# An antibody interface on a Neptuniibacter antidote protein

A phenylalanine on one of the target's helices is the landmark of this site, with greasy side chains nearby and charged ones farther along the helix. The target is a predicted plasmid maintenance system antidote protein from Neptuniibacter, possibly just one domain of it. All structures and binding effects here are computed from modelled interfaces, not measured.

Target sequence: MKILNGPPSVGEMIEELYLKPSRLDHSDAAEICQIDETLIGKIISGEEKIGYELAFKLAKGFNTTHSFWLNIQEDFDRADKGGSV

Starting antibody Fv: VH: QVQLVQSGAEVKKPGSSVKVSCKASGGEDDYFSISWVRQAPGQGLEWMGSIFDYFDDPNYAQKFQGRVTITADESTSTAYMELSSLRSEDTAVYYCARIYFFFFSHWGQGTLVTVSS VL: DIQMTQSPSSVSASVGDRVTITCRASQGIFLFLNWYQQKPGKAPKLLIYAADYFQSGVPSRFSGSGSGTDFTLTISSLQPEDFATYYCQQANGIYTFGQGTKVEIK

In silico complex, binder last:
């Protein structure tokens, strides 16, 4: 059963909907998106929020628009108000 | 709770334009991302384009590139879709829908636009 | 734009039947496929997002599966309220609907 409680973070999105189903790891994501592996790890953990530049790289790697990723980040941030992000 | 209320039905002549509004209310703040979807009588759903909270550049379906303009007025929480150079095949119900995450969570009631001479 | 092809275009079925609807993307879309239900005269309603994640209140007889290019919506035991048109939607920031599958009473 795969039910999400509230909107996922960008990191949860990448991990749960891209990497895990495809049996890929963080180094694979780094290669796919042409983002440094350390930075991919920070995006997935939530330490690094995405802006326009990272959204374009995620879009190119995962075949989306950049607005797709920015919208996910915004929806998460609105729901996570008051958390330490 | 989020509600999307659209402007009323319109009857238009070929070659004219129509502008449909979609006012959002009941959300926690005045940010929202909106898609426009139309449905001709007896036909399927057809995505026209979307506008997102973070920037002014909407995404348009290739079919409507050049004829559709999607805008938003954040101060009134209202999105707009304008379709120009109307033809009879543009007769349809036009829906706005709130994009949440990556799905359309809430839909307006629809606006019937009839294009006839 | 990515094309979405649904099959079948319509199905005539009885209450209690198992109904399967397929959706094929023209290129890989990972899990970014949604399913909507629409009844006549009404706006569509989300059933399933991300291939097999369910919206709150969706009956357990609905199930989604698939990834990449091939996706399936299954109704295990059709009920009277399930006679409707079902649309798949690719959702990568440019949104493409399949042409729809009408499920009607036999």
């Amino acid at each position: 059963m795969k039910i999400l409680n509230g909107p996922p973070s960008v990191g949860e999105m990448i991990e749960e909907l891209y990497l895990k189903p495809s049996r890929l790891d963080h180094s694979d994501a780094a290669e796919i998106c042409q983002i440094d592996e350390t930075l991919i790890g920070k995006i997935i953990s939530g330490e690094e929020k995405i802006g326009y530049e990272l959204a374009f790289k995620l879009a190119k790697g995962f075949n989306t628009t950049h607005s797709f990723w920015l919208n996910i980040q915004e929806d998460f941030d609105r729901a996570d108000k008051g958390g330490s992000v | 709770q989020v509600q999307l209320v659209q402007s009323g039905a319109e009857v238009k002549k070929p070659g004219s334009s129509v502008k449909v509004s979609c006012k959002a209310s009941g959300g926690e703040d005045d940010y929202f991302s909106i898609s426009w979807v139309r449905q001709a009588p007896g036909q399927g759903l057809e995505w026209m384009g979307s506008i997102f909270d973070y920037f002014d550049d909407p995404n348009y379906a290739q079919k409507f590139q050049g004829r559709v303009t999607i805008t938003a007025d954040e101060s009134t929480s209202t999105a707009y879709m304008e379709l120009s150079s109307l033809r009879s095949e543009d007769t349809a119900v036009y829906y706005c829908a709130r994009i949440y995450f990556f799905f359309f969570s809430h839909w307006g009631q629809g606006t019937l636009v009839t294009v006839s001479s | 734009d990515i094309q979405m092809t649904q099959s079948p275009s319509s199905v005539s079925a009885s209450v209690g039947d198992r109904v399967t609807i397929t959706c094929r993307a023209s290129q890989g879309i990972f899990l970014f496929l949604n399913w909507y239900q629409q009844k006549p005269g009404k706006a569509p309603k989300l059933l399933i997002y991300a291939a097999d994640y369910f919206q709150s209140g969706v009956p357990s007889r609905f199930s989604g599966s698939g990834s990449g290019t091939d996706f399936t919506l299954t109704i295990s035991s059709l009920q009277p309220e399930d006679f409707a048109t079902y649309y798949c939607q690719q959702a990568n920031g440019i949104y493409t609907f399949g042409q729809g599958t009408k499920v009607e009473i036999k």

Numbering runs sequentially along each chain. Each candidate is compared with the parent sequence, the best design so far, and its replacements carry forward only if it improves on that parent.

## The helix from target Phe68 to Arg78

For the heavy Y31K/F102L candidate, predicted affinity rises. Heavy Tyr31 touched only target Arg78, whereas lysine also hydrogen-bonds to Asn71, lies against Glu74 and forms a salt bridge with Asp75. Heavy Leu102 keeps target Phe68 but gives up Met13 and Leu17. The lysine's pairing with an acid may outweigh that loss, though neither replacement is tested alone. This becomes the parent sequence.

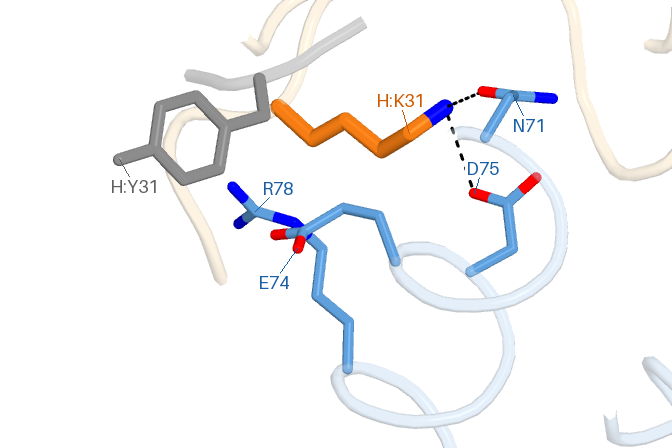
Heavy Y31K beside target Asn71, Glu74, Asp75 and Arg78, with the old side chain gray, the new one orange and target residues blue. Throughout, dashed lines are the polar contacts of just the one model drawn; the discussion ignores those that don't recur across predictions.

Once heavy Y54W and light G28L/A91D are made, the binder is expected to grip more loosely. Heavy Tyr54 rested on target Leu70 and Asn71 and made a backbone hydrogen bond to Tyr52, but tryptophan finds no lasting contact. Light position 28 loses its bond to target Asn63, and light Asp91 presses a charge against Phe68, a poor partner for it.

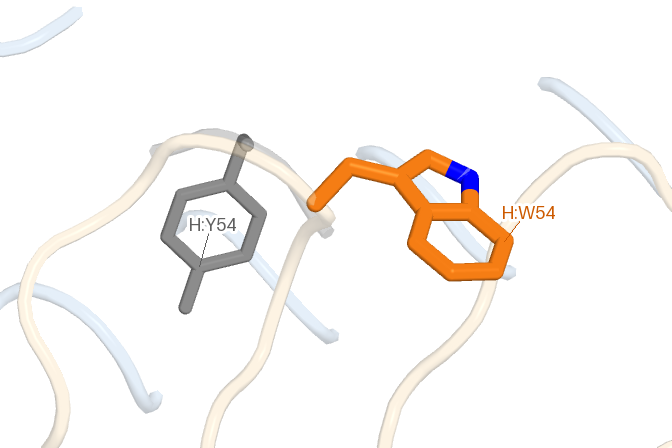
Heavy Y54W, with the old binder laid onto the new pose and no target residue near enough to draw.

The model suggests that heavy K31H/I99S leaves affinity far lower. No reliable pose emerges, so only the old contacts can guide us. Histidine is shorter than lysine and mostly neutral, so it probably cannot keep the salt bridge to target Asp75. Heavy Ile99 only grazed the target but may have supported its own loop.

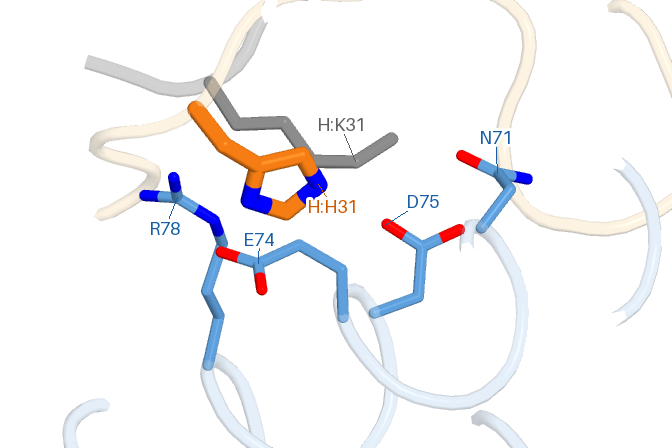
Heavy K31H laid onto the earlier pose, near target Asn71, Glu74, Asp75 and Arg78.

## Around target Tyr18 and the Asn63 loop

With light G28Y/F32Y/N92S, predicted affinity falls. Light Tyr32 keeps the old ring's contacts with target Met13, Thr64 and Phe68, and adds a hydrogen bond to Tyr18. However, light Gly28 and Asn92 both hydrogen-bonded to target Asn63, and neither successor does. One new bond apparently cannot pay for loosening this loop.

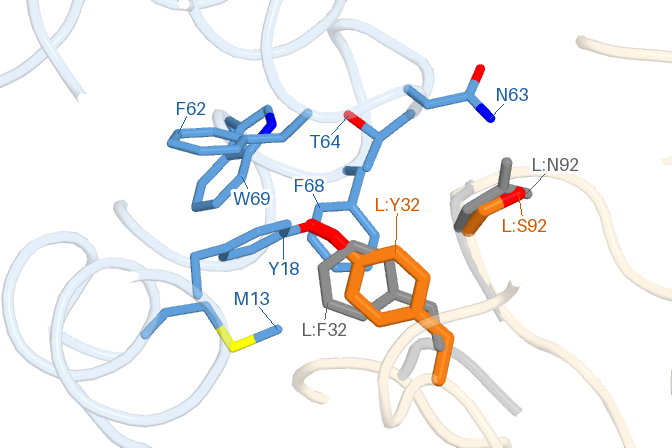
Light F32Y/N92S among target Met13, Tyr18, Phe62, Asn63, Thr64 and Phe68.

Once heavy K31N and light N92L are made, the modelled grip is much looser. Heavy Asn31 hydrogen-bonds to target Asp75 but cannot form a salt bridge. Light Leu92 still touches target Thr64, yet the bonds to the backbone of Asn63 and Thr65 disappear. Leucine is about the size of asparagine but has no polar group to offer.

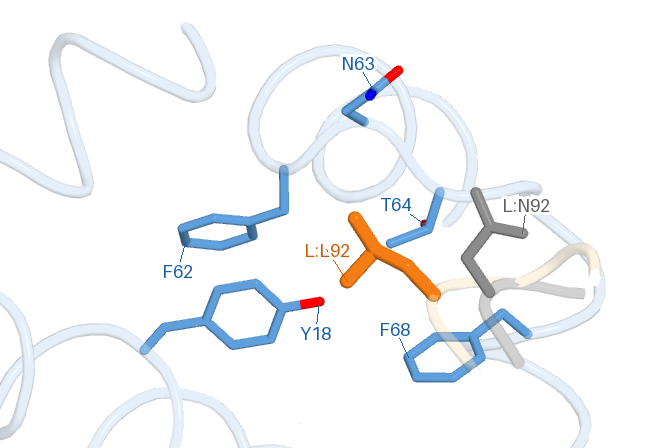
Light N92L near target Tyr18, Phe62, Asn63, Thr64 and Phe68.

The model suggests that light F30D/F32D lowers affinity sharply, and it cannot place the binder with confidence. Light Phe30 covered target Tyr18 and Phe62, while light Phe32 covered Met13, Thr64 and Phe68. Short, charged aspartates would leave this greasy surface uncovered and be costly to bury, which likely explains the loss.

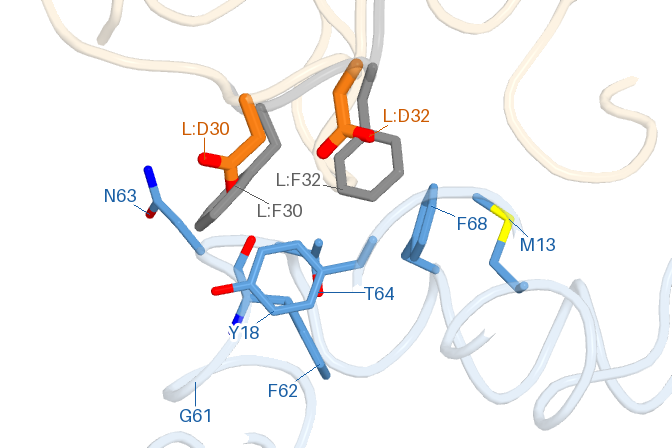
Light F30D/F32D laid onto the earlier pose, near target Met13, Tyr18, Phe62 and Phe68.

For light A91Q/N92Y, predicted affinity falls steeply, again without a trustworthy pose. Light Ala91 just brushed target Phe68, and light Asn92 held the Asn63 loop. Two larger side chains may crowd this junction, and tyrosine lacks the amide that bonded to the target's backbone.

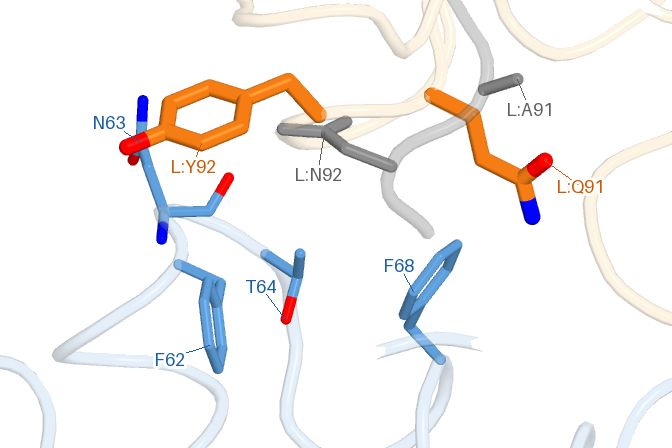
Light A91Q/N92Y laid onto the earlier pose, near target Phe62, Asn63, Thr64 and Phe68.

## From target Pro8 to Ser67

Once heavy F101R and light D52W are made, the binder is expected to hold far more loosely. No dependable pose is found. Heavy Phe101 sat among target Pro8, Met13 and Ile72, with its backbone bonded to Asn71 and Asp75. Arginine would bring charge into that nonpolar hollow, making it the likelier cause, since light Asp52 had no stable contact to lose.

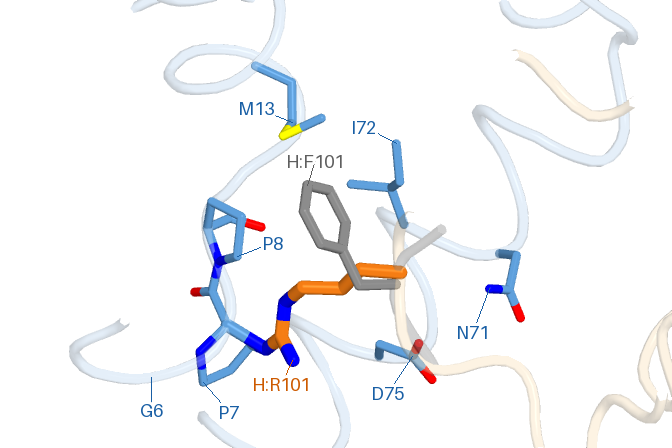
Heavy F101R near target Pro7, Pro8, Met13, Asn71, Ile72 and Asp75.

The model suggests that heavy D56G with light N92S leaves affinity lower. Glycine loses the hydrogen bond from heavy Asp56 to target Ser67. Light Ser92 keeps its contacts with target Thr64 and Thr65 but drops the bond to Asn63. Each replacement removes a polar link, and their shares cannot be separated.

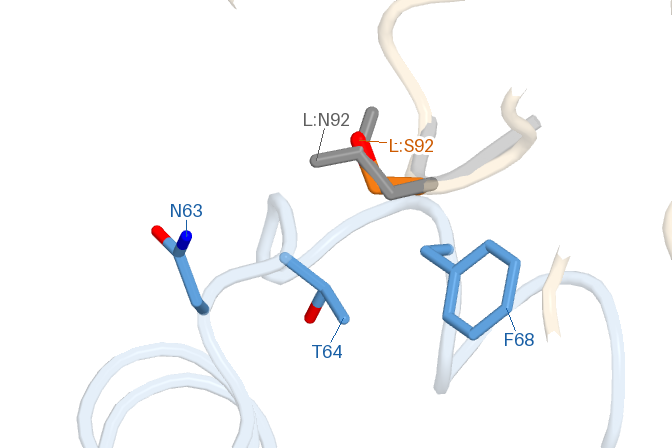
Light N92S beside target Asn63, Thr64 and Phe68.

## Target Leu17 and the two flanks

For heavy K31Y with light F32M, predicted affinity rises. The restored heavy Tyr31 only skims target Arg78, giving up the salt bridge to Asp75. Light Met32 keeps target Met13 and trades Thr64 and Phe68 for Leu17 and Tyr18. Light Asn92 lets go of target Thr64 and Thr65, bonding instead to Tyr18 and the backbone of Phe62 as well as Asn63. Flexible methionine may let the light chain settle better, and the lysine evidently is dispensable in this setting. This is the new parent sequence.

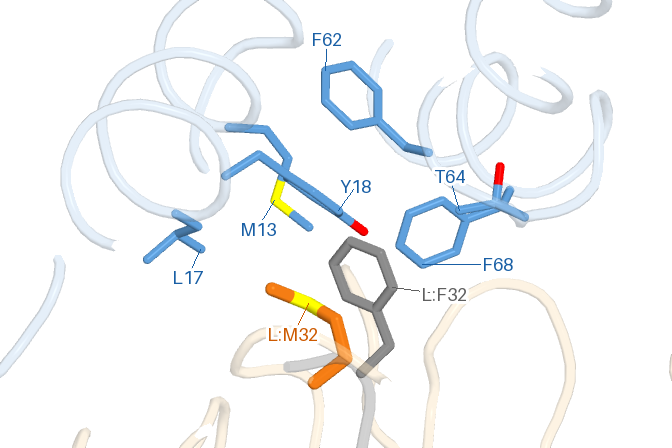
Light F32M among target Met13, Leu17, Tyr18, Phe62, Thr64 and Phe68.

Once heavy N59L and light Y53L/N92S are made, the modelled grip weakens greatly. Light Ser92 falls back on target Thr64 and Thr65, losing the bonds to Tyr18, Phe62 and Asn63. Light Tyr53 spanned target Lys2, Ile3, Leu4 and Leu17, but leucine reaches only Met1 and Ile3. Heavy Leu59 firms up a faint contact with target Thr65, apparently too little to compensate.

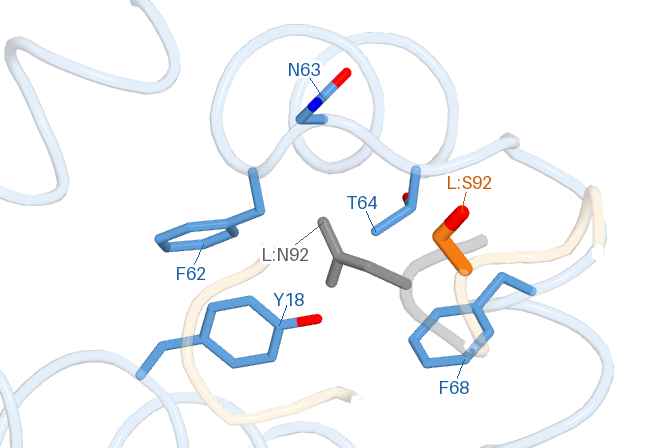
Light N92S near target Tyr18, Phe62, Asn63, Thr64 and Phe68.

The model suggests that heavy D53E/F55Y leaves affinity about where it was. Heavy Glu53 does not keep aspartate's salt bridge to target Arg78. Heavy Tyr55 still lies on target Tyr52 and Leu70 but leaves Ser67. The bridge seems to be worth little, perhaps because water competes for it. The parent sequence stays.

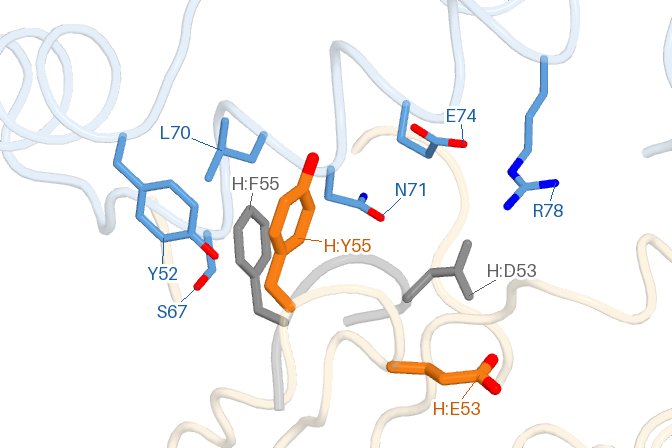
Heavy D53E/F55Y near target Tyr52, Ser67, Leu70, Glu74 and Arg78.

With light F54I/N92S/G93S, predicted affinity drops a long way. The whole pose shifts. Light Ile54 loses phenylalanine's contacts with target Met1 and Lys2. Light Ser92 bonds to target Asn63 but no longer to Tyr18 or Phe62, and light Ser93 loses glycine's backbone bond to Thr65. Weakening two separate attachments probably lets the binder slide.

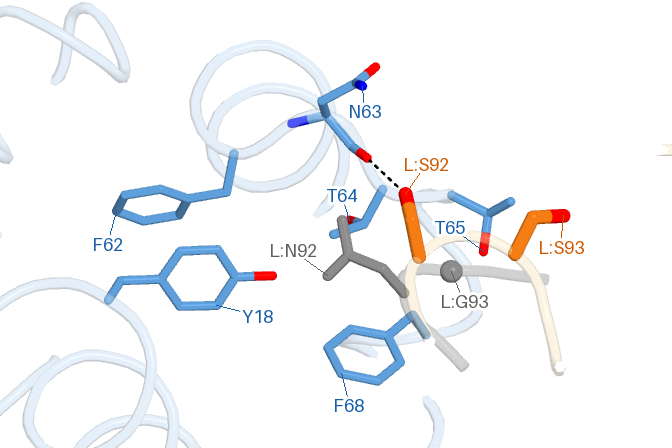
Light N92S/G93S near target Tyr18, Phe62, Asn63, Thr64 and Thr65.

## The target's N-terminus and the adjoining nonpolar patch

Once light L31V/Y53E/G93R is made, the binder is expected to grip about as tightly as before. Light Val31 covers target Leu17 and Pro21 as leucine did. Light Glu53 swaps tyrosine's broad packing for contact and a hydrogen bond with target Met1, while light position 93 moves its hydrogen bond from Thr65 to Thr64. Heavy Phe101 and Phe103 pick up target Ile3, so gains may balance losses. Nothing carries forward.

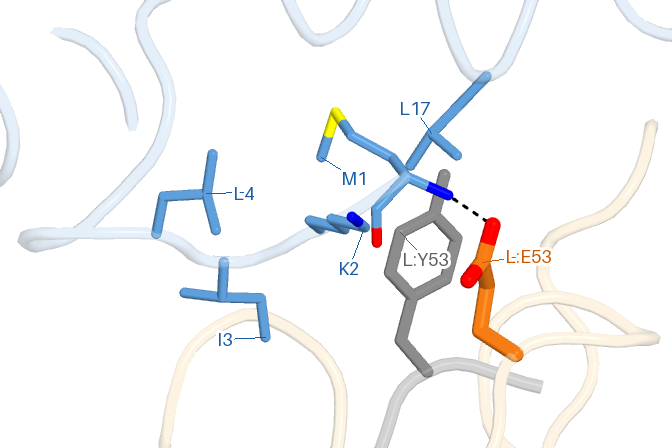
Light Y53E near target Met1, Lys2, Ile3, Leu4 and Leu17.

The model suggests that light F30S/Y49R leaves affinity much lower. Light Ser30 still touches target Tyr18 and bonds to the backbone of Leu17, but it abandons Phe62. Light Arg49 loses tyrosine's hydrogen bond and packing with target Leu4. As with the earlier aspartate, a small polar residue at light position 30 looks a poor substitute for a ring.

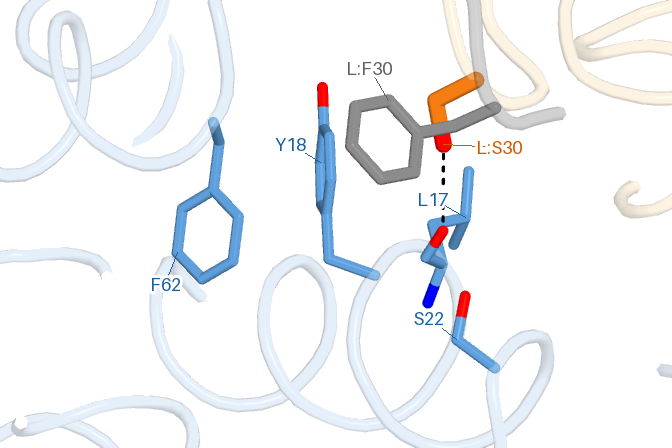
Light F30S near target Leu17, Tyr18, Ser22 and Phe62.

For light F54Y/I94S, predicted affinity stays level. Light Tyr54 preserves the packing on target Met1 and the backbone bond to Lys2, whose side it now also touches. Light Ile94 scarcely reached target Thr65, so serine gives up little. The parent sequence is unchanged.

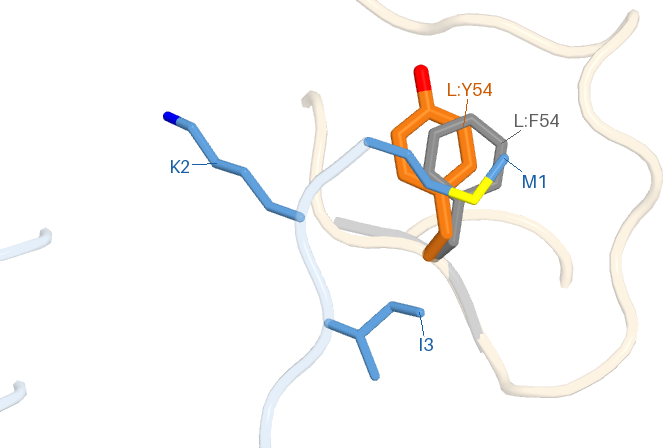
Light F54Y beside target Met1, Lys2 and Ile3.

Once heavy D53S/L102F and light Y49I are made, the modelled grip tightens. Heavy Leu102 only grazed target Met13 and Phe68, whereas phenylalanine packs against both, plus Leu17 and Ile72. Its neighbor, heavy Phe101, leaves target Met13 and gains Pro7, Asp75 and Phe76. Heavy Ser53 loses the bridge to target Arg78, and light Ile49 loses Leu4. Fuller nonpolar packing probably outweighs these losses, although no candidate isolates it. All three replacements are kept.

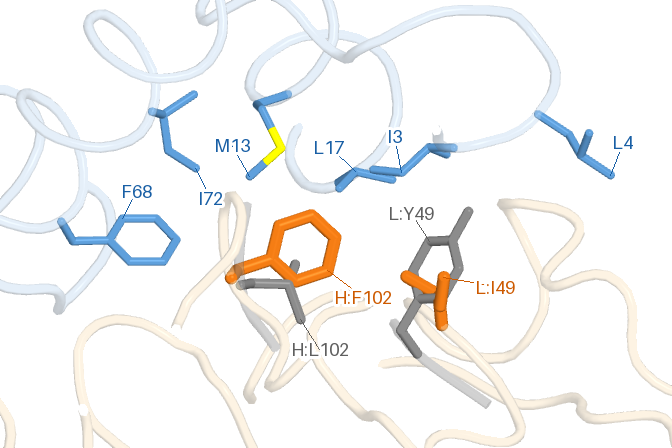
Heavy L102F and light Y49I near target Ile3, Leu4, Met13, Leu17, Phe68 and Ile72.

## What this target wants from a binder

That last candidate is the best overall, with a confidently modelled interface and predicted binding far better than the start. Heavy positions 31 and 102 have returned to their original residues, leaving heavy D53S and light F32M/Y49I as the net changes.

Final sequence: VH: QVQLVQSGAEVKKPGSSVKVSCKASGGEDDYFSISWVRQAPGQGLEWMGSIFSYFDDPNYAQKFQGRVTITADESTSTAYMELSSLRSEDTAVYYCARIYFFFFSHWGQGTLVTVSS VL: DIQMTQSPSSVSASVGDRVTITCRASQGIFLMLNWYQQKPGKAPKLLIIAADYFQSGVPSRFSGSGSGTDFTLTISSLQPEDFATYYCQQANGIYTFGQGTKVEIK

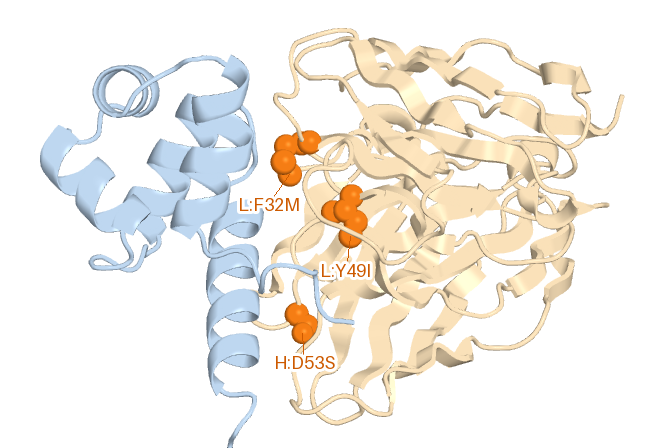
The final complex, with the target pale blue, the binder pale orange and side chains that differ from the start as orange spheres.

The predictions favor large nonpolar side chains over the target's greasy surface. Heavy Phe102 covers target Met13, Leu17, Phe68 and Ile72, and heavy Phe101 covers Pro7, Pro8 and Phe76. From the light chain, Phe30 lies on target Tyr18 and Phe62, while Met32 fits against Leu17, Tyr18 and Phe68.

They also favor a compact amide at light position 92, bonded to target Tyr18 and the backbone of Phe62 and Asn63. Every candidate that replaces this asparagine is predicted to bind more weakly, though always alongside other replacements. Heavy position 31 accommodates tyrosine or lysine, and salt bridges from heavy positions 31 and 53 appear optional, as does contact with target Leu4.

On the same computed evidence, avoid charge at heavy position 101 or light positions 30 and 32, small polar residues at light position 30, and added bulk at light positions 28 and 91. An extra hydrogen bond seems a poor trade for uncovering the nonpolar patch or releasing the target's Asn63 loop.